Designing a nanobody against the ribonuclease VapC

How does one binder accommodate greasy side chains, polar amides and positive charges, all within a small patch of protein? That is the problem posed by this largely helical site on the ribonuclease VapC from Bacteroidota. Covering nonpolar surface is generally favorable, but a polar group taken out of water needs a new partner.

Target sequence: MKKYLLDTNICIYYLNGKFSLDTKIEEIGLDNCFVSEITIAELKFGAENSLYVERNRQVVSSFQSKIQIIPIFGALDFYAKEKSRLRKSGISVDEFDLLIGATAVTNGLIMVTNNQSHFRVIDNIEIADWTVKV

Starting nanobody: EVQLVESGGGLVQAGGSLRLSCAASGFTVSSEFMGWYRQAPGKQRVVVASITTDGDARYPDSVKGRFTISRDNAKNTVYLQMNSLKPEDTAVYYCAKTGNFLMYSEHWGQGTQVTVSS

Backbone model:
């Protein structure tokens, strides 16, 4: 079965009930969906930086208790080689996007994002966009 | 379809007041998180007021005590009362229907210009 890594924006859309992502994830199965610990960090930062810190902390806490989280440690060799390759080619990539994408590649996961250009420069990445369906 | 139409902007002297209106259609404002954002020239759009479905209104420190968000459910309209206006409040102001997590903005109005002269 195909397994997926959800980027941070996809998680935000899901937690807001958008793009019928609740239906999509139900169809695929939650056991086949993962997030990077970098995404969890970004969601936690979003909560602290919001007008409704307490409410948003609760949402993040609930989400992280239900979703499978992949640490980045196993992706660090790929990340380092990829960053060097991209820098030598004059290509700039956001650091968190690179770490998340490296996690997808090294774990054999399909990267789910609505920002394909952020990830497509990463070698061997497979991308899906679950927001283009009505 | 969701539509949001802002009005009430204009030119005002520093220390003055304006009331912005946001007429909504296609949804019920009392059933959604609603917000006001502003965008100054060359800057990112930032939140200046938010109100939850249960009426919890919040503001960033830059406008707290000067701005008040409210709604009139009978008119399906959201308001922003802006008092003690300063030149740094000059911006295009947008009404938004937002999600309940991180105030993710789903739909925006066209915006209304507010210019505060010194």
């Amino acid at each position: 079965m195909k397994k997926y890594l959800l980027d941070t924006n996809i998680c935000i859309y899901y937690l807001n009930g958008k793009f019928s992502l609740d239906t999509k994830i139900e169809e695929i199965g939650l056991d086949n969906c993962f997030v990077s610990e970098i995404t969890i960090a970004e969601l936690k930062f979003g909560a602290e930086n919001s007008l409704y810190v307490e409410r948003n902390r609760q949402v993040v806490s609930s989400f992280q208790s239900k979703i499978q989280i992949i640490p980045i440690f196993g992706a660090l060799d790929f990340y380092a080689k990829e960053k060097s390759r991209l820098r030598k080619s004059g290509i700039s990539v956001d650091e968190f996007d690179l770490l998340i994408g490296a996690t997808a590649v090294t774990n054999g996961l399909i990267m789910v994002t609505n920002n394909q250009s952020h990830f497509r420069v990463i070698d061997n990445i497979e991308i899906a966009d679950w927001t283009v369906k009505v | 379809e969701v539509q949001l139409v802002e009005s009430g902007g204009g030119l005002v002297q520093a220390g003055g007041s304006l009331r912005l209106s946001c007429a909504a259609s296609g949804f019920t404002v009392s059933s959604e998180f609603m917000g006001w954002y502003r965008q100054a020239p060359g800057k990112q759009r930032v939140v200046v007021a938010s109100i939850t479905t249960d009426g919890d209104a919040r503001y960033p420190d830059s406008v707290k005590g000067r701005f008040t968000i409210s709604r009139d459910n009978a008119k399906n309209t959201v308001y922003l009362q802006m008092n003690s206006l300063k030149p740094e409040d000059t911006a295009v102001y947008y009404c938004a229907k937002t999600g309940n997590f991180l105030m993710y903005s789903e739909h925006w109005g066209q915006g209304t210009q507010v210019t505060v002269s010194s």

Numbering runs sequentially along each chain and follows no antibody scheme. At the start, the nanobody's CDR2 loop and nearby framework meet target Leu51, Tyr52 and Arg55, while CDR1 also reaches Arg55. CDR3 lies across the helices bearing target Ile12, Asn16, Leu43 and Asn56, and extends to Lys18.

Each mutant is made from the running best and ranked against it, and its replacements are kept only if it comes out ahead. All structures and effects on binding are computed estimates, untested by experiment.

Q: Is the nanobody predicted to bind better with phenylalanine in place of Tyr104, in CDR3?

A: No, about the same. The ring still rests against target Ile12, Tyr13 and Asn16, although its contact with Lys18 lapses. The hydroxyl therefore seems to contribute little, and the starting design remains the running best.

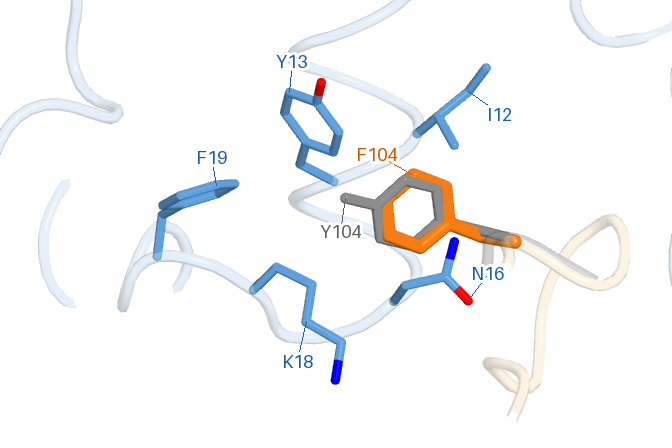
Phenylalanine in place of binder Tyr104, with the old side chain gray, the new one orange, and target Ile12, Tyr13, Asn16 and Lys18 blue. Dashes in these pictures mark polar contacts in a single prediction; the text goes by what most predictions agree on, which may be fewer bonds.

Q: Would a mutant with serine in place of Tyr59, isoleucine in place of Gly99 and tryptophan in place of Leu102 bind better or worse?

A: Worse, by prediction. In CDR3, Ile99 gains contact with target Tyr13 and Asn16, but Trp102 lacks leucine's backbone hydrogen bond to target Asn56, and binder Phe101 loses its own to Asn16. Position 59, in CDR2, only grazes target Leu51 either way. The added bulk may unseat CDR3, though no single replacement can be blamed.

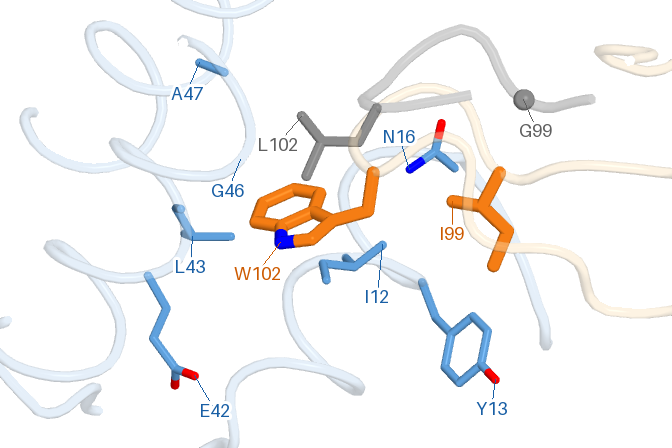
Tryptophan in place of binder Leu102 and isoleucine in place of Gly99, near target Ile12, Tyr13, Asn16, Leu43 and Gly46.

Q: How would histidine in place of binder Tyr59 change the interaction?

A: It likely wouldn't change the predicted binding. Both rings merely brush target Leu51, which suggests that this position is peripheral. Binder Pro60 comes into contact with Leu51 without evident benefit, and tyrosine stays.

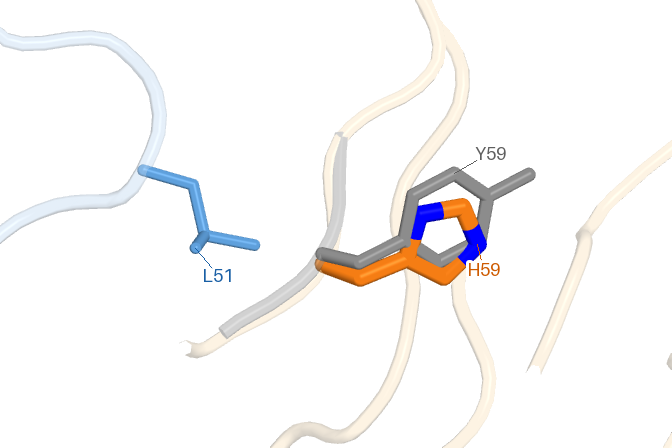
Histidine in place of binder Tyr59, beside target Leu51.

Q: Is binding better with tyrosine in place of binder Gly99, or not?

A: Not better; it is predicted to be worse. Glycine hardly reaches target Asn16, whereas tyrosine lies against Asn16 and Lys18 and hydrogen-bonds to the lysine. These added contacts do not explain the decline, though fitting a large ring into the loop may carry a cost.

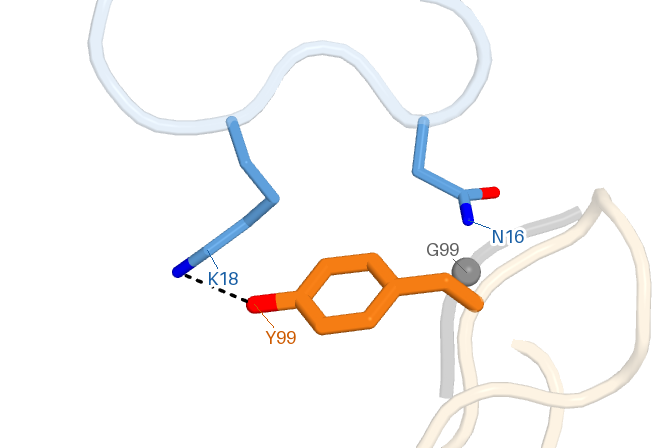
Tyrosine in place of binder Gly99, with target Asn16 and Lys18.

Q: True or false: with glutamine in place of Met103, the nanobody binds less tightly than the running best.

A: False; it is predicted to bind more tightly. This CDR3 methionine touches target Leu51 and Tyr52, and glutamine keeps only the Tyr52 contact. The contacts give no clear reason for the gain, but an amide of similar length may better suit a spot near polar groups. Gln103 is carried forward.

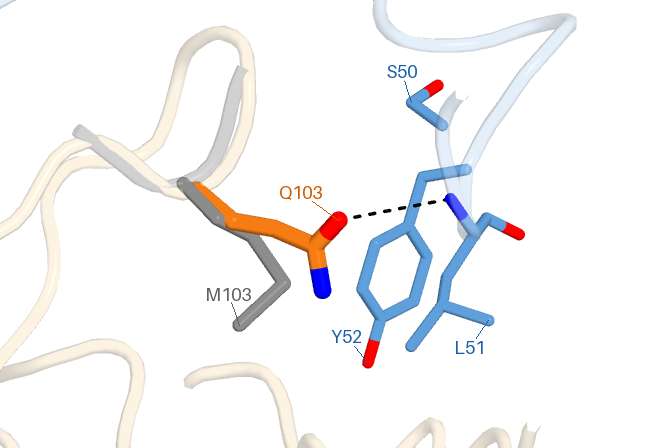
Glutamine in place of binder Met103, near target Ser50, Leu51 and Tyr52.

Q: Does leucine in place of Phe33, in CDR1, strengthen or weaken the complex?

A: It weakens the modelled complex. Phenylalanine leans against target Arg55, which leucine scarcely reaches, and binder Asp56 and Gln103 also lose their packing against target Tyr52. Aromatic rings pair well with arginine, and this one may help position its neighbors too.

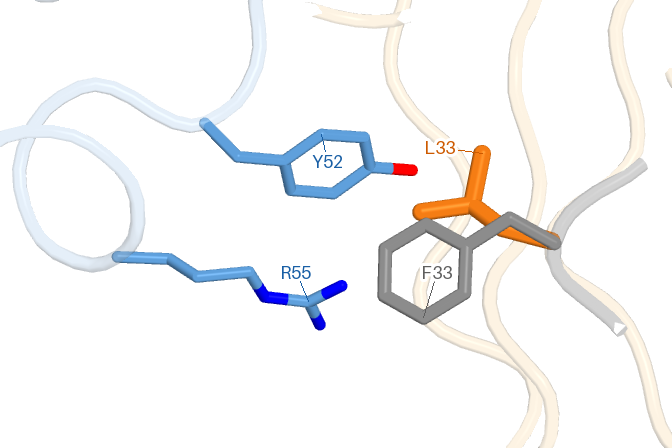
Leucine in place of binder Phe33, with target Tyr52 and Arg55.

Q: Does the nanobody bind better with phenylalanine in place of Asn100, leucine in place of Phe101 and serine in place of Gln103?

A: No, the prediction is far worse. CDR3 shifts so that Phe100 takes over the hydrophobic pocket formerly held by Phe101, among target Leu15, Leu43, Val59 and Val60. Leu101 sits by target Ile12 and Gly46, binder Leu102 loses its backbone hydrogen bond to Asn56, and Ser103 makes no lasting contact. Filling the pocket apparently cannot compensate for displacing the rest of the loop.

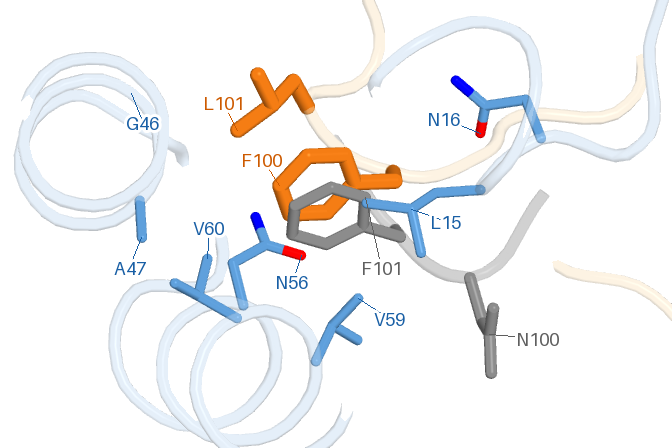
Leucine in place of binder Phe101 and phenylalanine in place of Asn100, with the old binder overlaid on the new pose near target Leu15, Gly46, Val59 and Val60.

Q: Would the mutant with tyrosine in place of Phe101 bind better or worse than the running best?

A: Worse, as computed. Tyrosine keeps the backbone hydrogen bond to target Asn16 but gives up Ile12, Leu15, Leu43, Asn56 and Val60, lying against Arg55 and Val59. A likely reason is that the hydroxyl is costly to bury among nonpolar side chains, so the ring settles elsewhere.

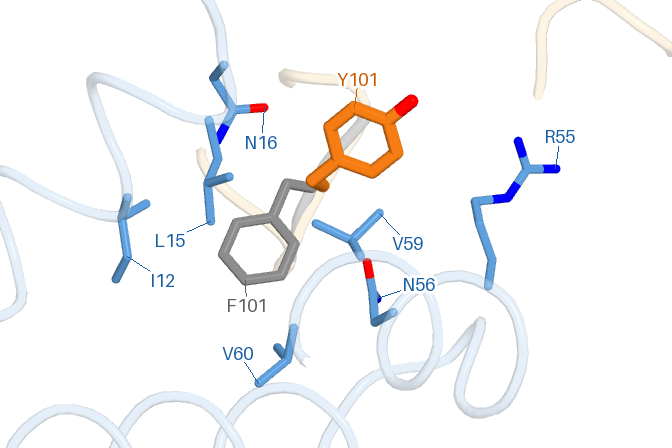
Tyrosine in place of binder Phe101, among target Ile12, Leu15, Asn16, Arg55, Val59 and Val60.

Q: How would tyrosine in place of binder Leu102 alter the interaction?

A: It is predicted to weaken it greatly. Leucine fits against target Ile12, Gly46 and Asn56, with its backbone hydrogen-bonded to Asn56. Tyrosine hydrogen-bonds to the backbone of target Leu43 and Ala47 but lets go of Asn56. The longer, stiffer side chain may be a poor fit so close to the helix.

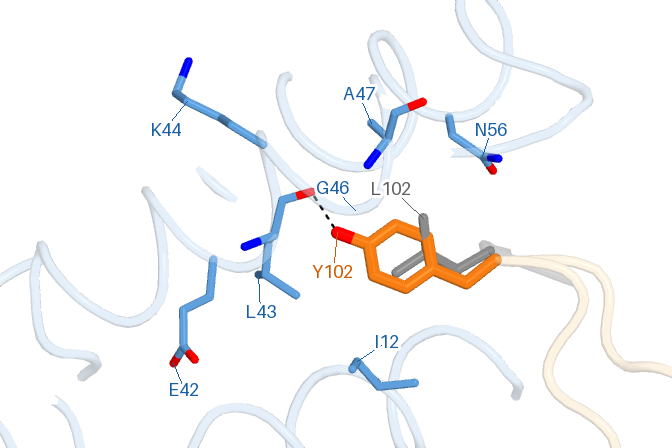
Tyrosine in place of binder Leu102, near target Ile12, Leu43, Gly46, Ala47 and Asn56.

Q: Is binding better with tyrosine in place of binder Glu32, isoleucine in place of Ala57 and aspartate in place of Glu106, or not?

A: Better, yes, in the prediction. Position 32 in CDR1 has no stable target contact before or after, and position 57 in CDR2 only skims target Tyr52. In CDR3, the shorter Asp106 keeps the salt bridge to target Lys18 without glutamate's packing. Target Arg55 gains a salt bridge to binder Asp56 and loses contact with Phe33. That new pairing may help, but the credit cannot be divided, and all three replacements are carried forward.

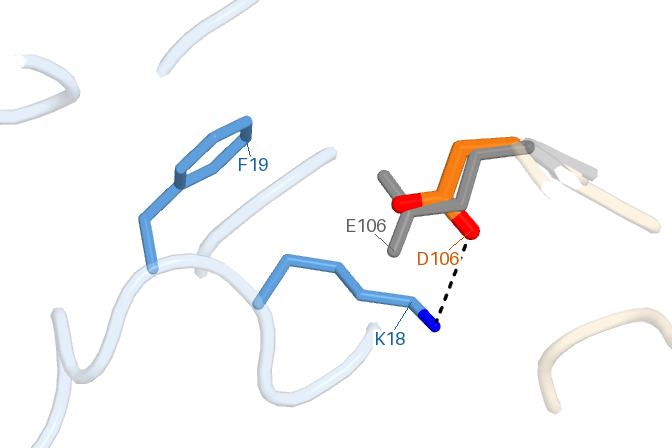
Aspartate in place of binder Glu106, with target Lys18 and Phe19.

Q: True or false: the mutant with leucine in place of Arg58, in CDR2, binds less tightly than the running best.

A: True, it is expected to bind less tightly. Both side chains lie along target Leu51 and Tyr52, but only arginine can donate a hydrogen bond to the Leu51 backbone. Losing it plausibly explains the decline, together with lost packing at binder Asp56 and Tyr104.

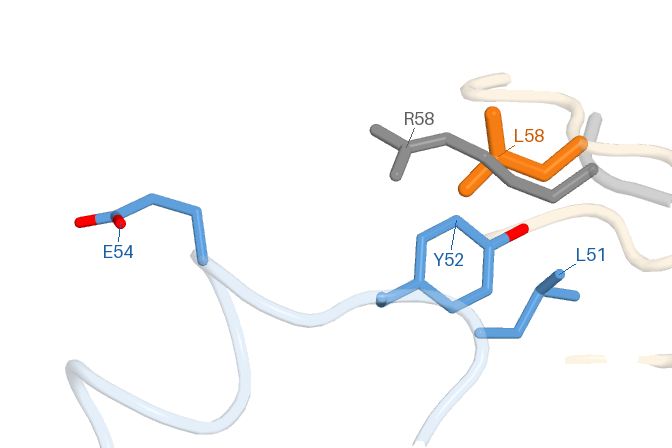
Leucine in place of binder Arg58, beside target Leu51, Tyr52 and Glu54.

Q: Does aspartate in place of binder Gly99 strengthen or weaken the complex?

A: It strengthens the modelled complex. Aspartate nestles against target Asn16 and forms a salt bridge with Lys18, while binder Lys97 no longer holds its like charge close to that lysine. Binder Asn100 loses its backbone hydrogen bond to Asn16, and Gln103 gains a hydrogen bond to target Asn56. Since tyrosine at 99 also reaches Asn16 and Lys18 yet fares worse, a compact negative charge appears to be what counts. Asp99 joins the running best.

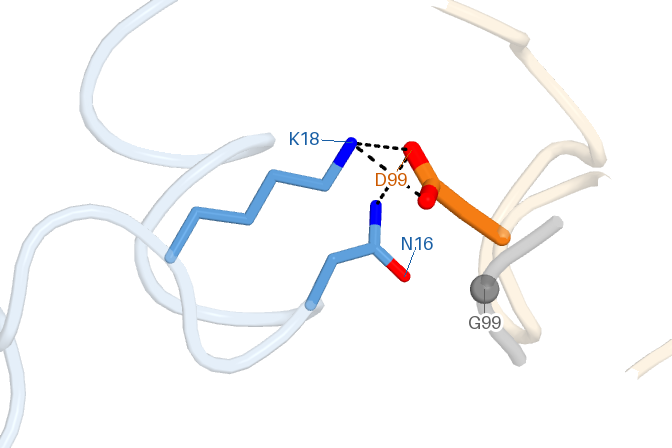
Aspartate in place of binder Gly99, with target Asn16 and Lys18.

Q: Does this updated nanobody bind better with tyrosine in place of Leu102?

A: No, its predicted binding is far worse. This time tyrosine retains leucine's contacts with target Ile12, Gly46, Ala47 and Asn56, including the backbone hydrogen bond, and adds a hydrogen bond to the Leu43 backbone. The contacts do not account for the result. Losing Asn56 cannot explain both tyrosine mutants, so size or shape is the likelier common cause.

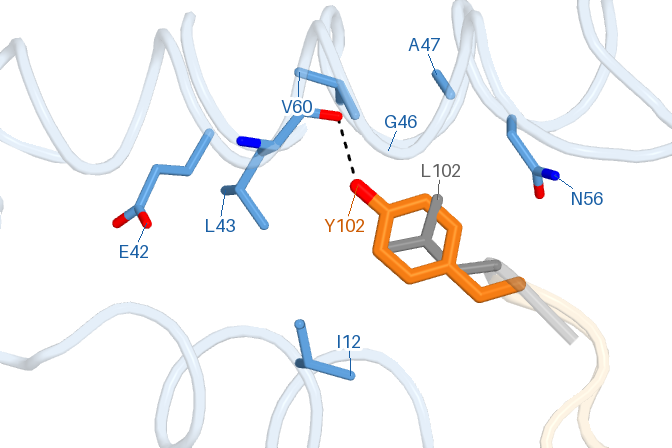
Tyrosine in place of binder Leu102, among target Ile12, Leu43, Gly46, Ala47, Asn56 and Val60.

Q: Would the mutant with leucine in place of Asn100 bind better or worse than the running best?

A: Far worse, by prediction. Asparagine now makes only glancing contact with target Asn16 and Asn56. Leucine presses against target Arg55, which loses its salt bridge to binder Asp54, and binder Gln103 loses its hydrogen bond to Asn56. A greasy side chain here seems to disrupt the polar pairings around it.

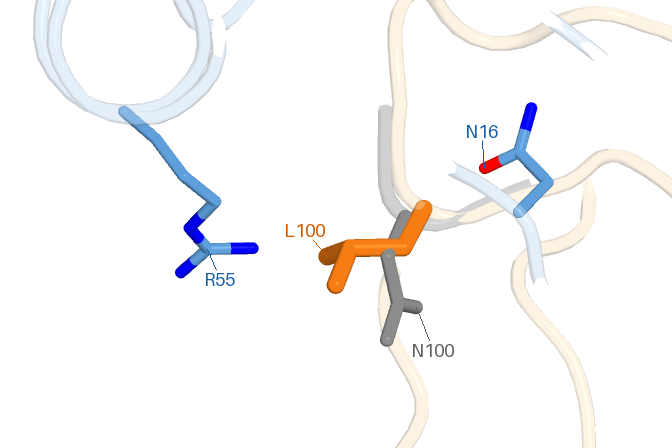
Leucine in place of binder Asn100, with target Asn16 and Arg55.

Q: How would valine in place of Asp56, in CDR2, change the interaction?

A: It would weaken the predicted binding. The backbone hydrogen bond to target Tyr52 survives, but the packing against that residue and the salt bridge to Arg55 disappear. Binder Arg58 also loses its hydrogen bond to target Leu51. Binder Phe33 gains contact with Tyr52 and Arg55, apparently too little to make up for the carboxylate.

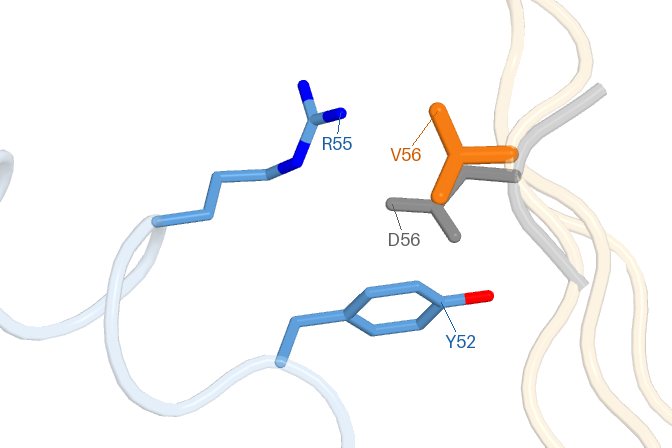
Valine in place of binder Asp56, beside target Tyr52 and Arg55.

Q: Is binding better with tryptophan in place of binder Asp54, isoleucine in place of Tyr59 and tyrosine in place of Leu102, or not?

A: Not better; it is computed to be far worse. The mutant's placement on the target is too uncertain for its contacts to be described. It removes an acid that pairs with target Arg55 and includes Tyr102, which is unfavorable alone, so both are plausible contributors.

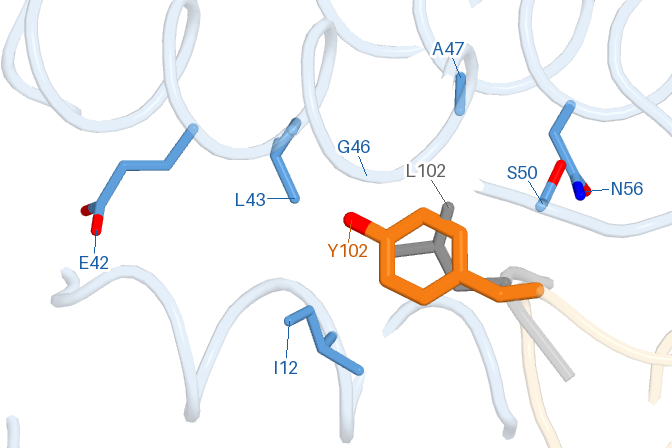
Tyrosine in place of binder Leu102, drawn with target Ile12, Leu43, Gly46, Ala47 and Asn56.

Q: True or false: with arginine in place of Gln103, the nanobody binds less tightly than the running best.

A: True, it is predicted to bind far less tightly. Arginine still touches target Tyr52, but it forfeits glutamine's hydrogen bond to Asn56 and brings a positive charge close to Arg55. Binder Asp56 loses its salt bridge to Arg55, and Leu102 its backbone hydrogen bond to Asn56. Charge repulsion probably unsettles both loops.

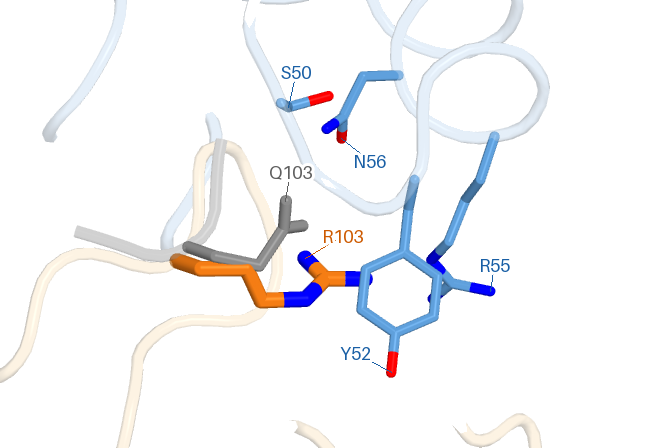
Arginine in place of binder Gln103, near target Tyr52, Arg55 and Asn56.

The best design of the series differs from the start by Tyr32, Ile57, Asp99, Gln103 and Asp106. It is predicted to bind far better than the start, and its interface is modelled with confidence.

Final sequence: EVQLVESGGGLVQAGGSLRLSCAASGFTVSSYFMGWYRQAPGKQRVVVASITTDGDIRYPDSVKGRFTISRDNAKNTVYLQMNSLKPEDTAVYYCAKTDNFLQYSDHWGQGTQVTVSS

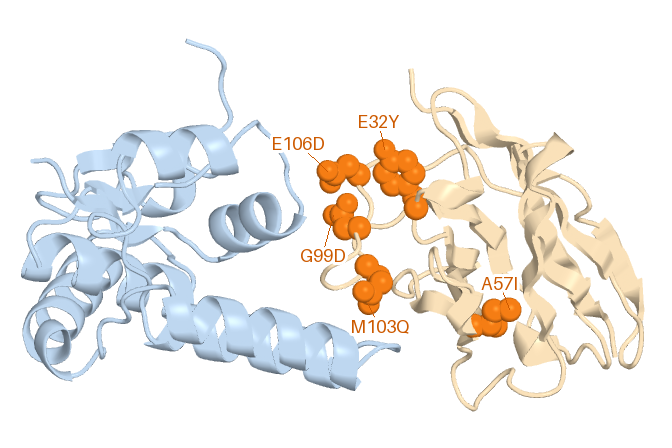
The whole final complex, with the target pale blue, the binder pale orange and the side chains that differ from the start as orange spheres.

What does this target want from a binder? The predictions favor a closely fitted hydrophobic center in CDR3. Binder Phe101 sits among target Leu15, Leu43, Val59 and Val60, and binder Leu102 lies against target Ile12, Gly46 and Ala47, with their backbones hydrogen-bonded to target Asn16 and Asn56, respectively. Beside them, position 104 accepts either tyrosine or phenylalanine.

Around that center, they favor acids facing the target's positive charges: binder Asp54 and Asp56 at Arg55, and Asp99 and Asp106 at Lys18. They also favor neutral amides at binder positions 100 and 103, arginine at 58 to reach the backbone of target Leu51, and phenylalanine over leucine at 33.

The changes to avoid in the binder, on these predictions, are a hydroxyl on the ring at 101, large aromatics at 99 or 102, greasy replacements at 56, 58 or 100, and a positive charge at 103. Added contacts alone are a poor guide, because the side chain making them must also suit its surroundings in size and charge.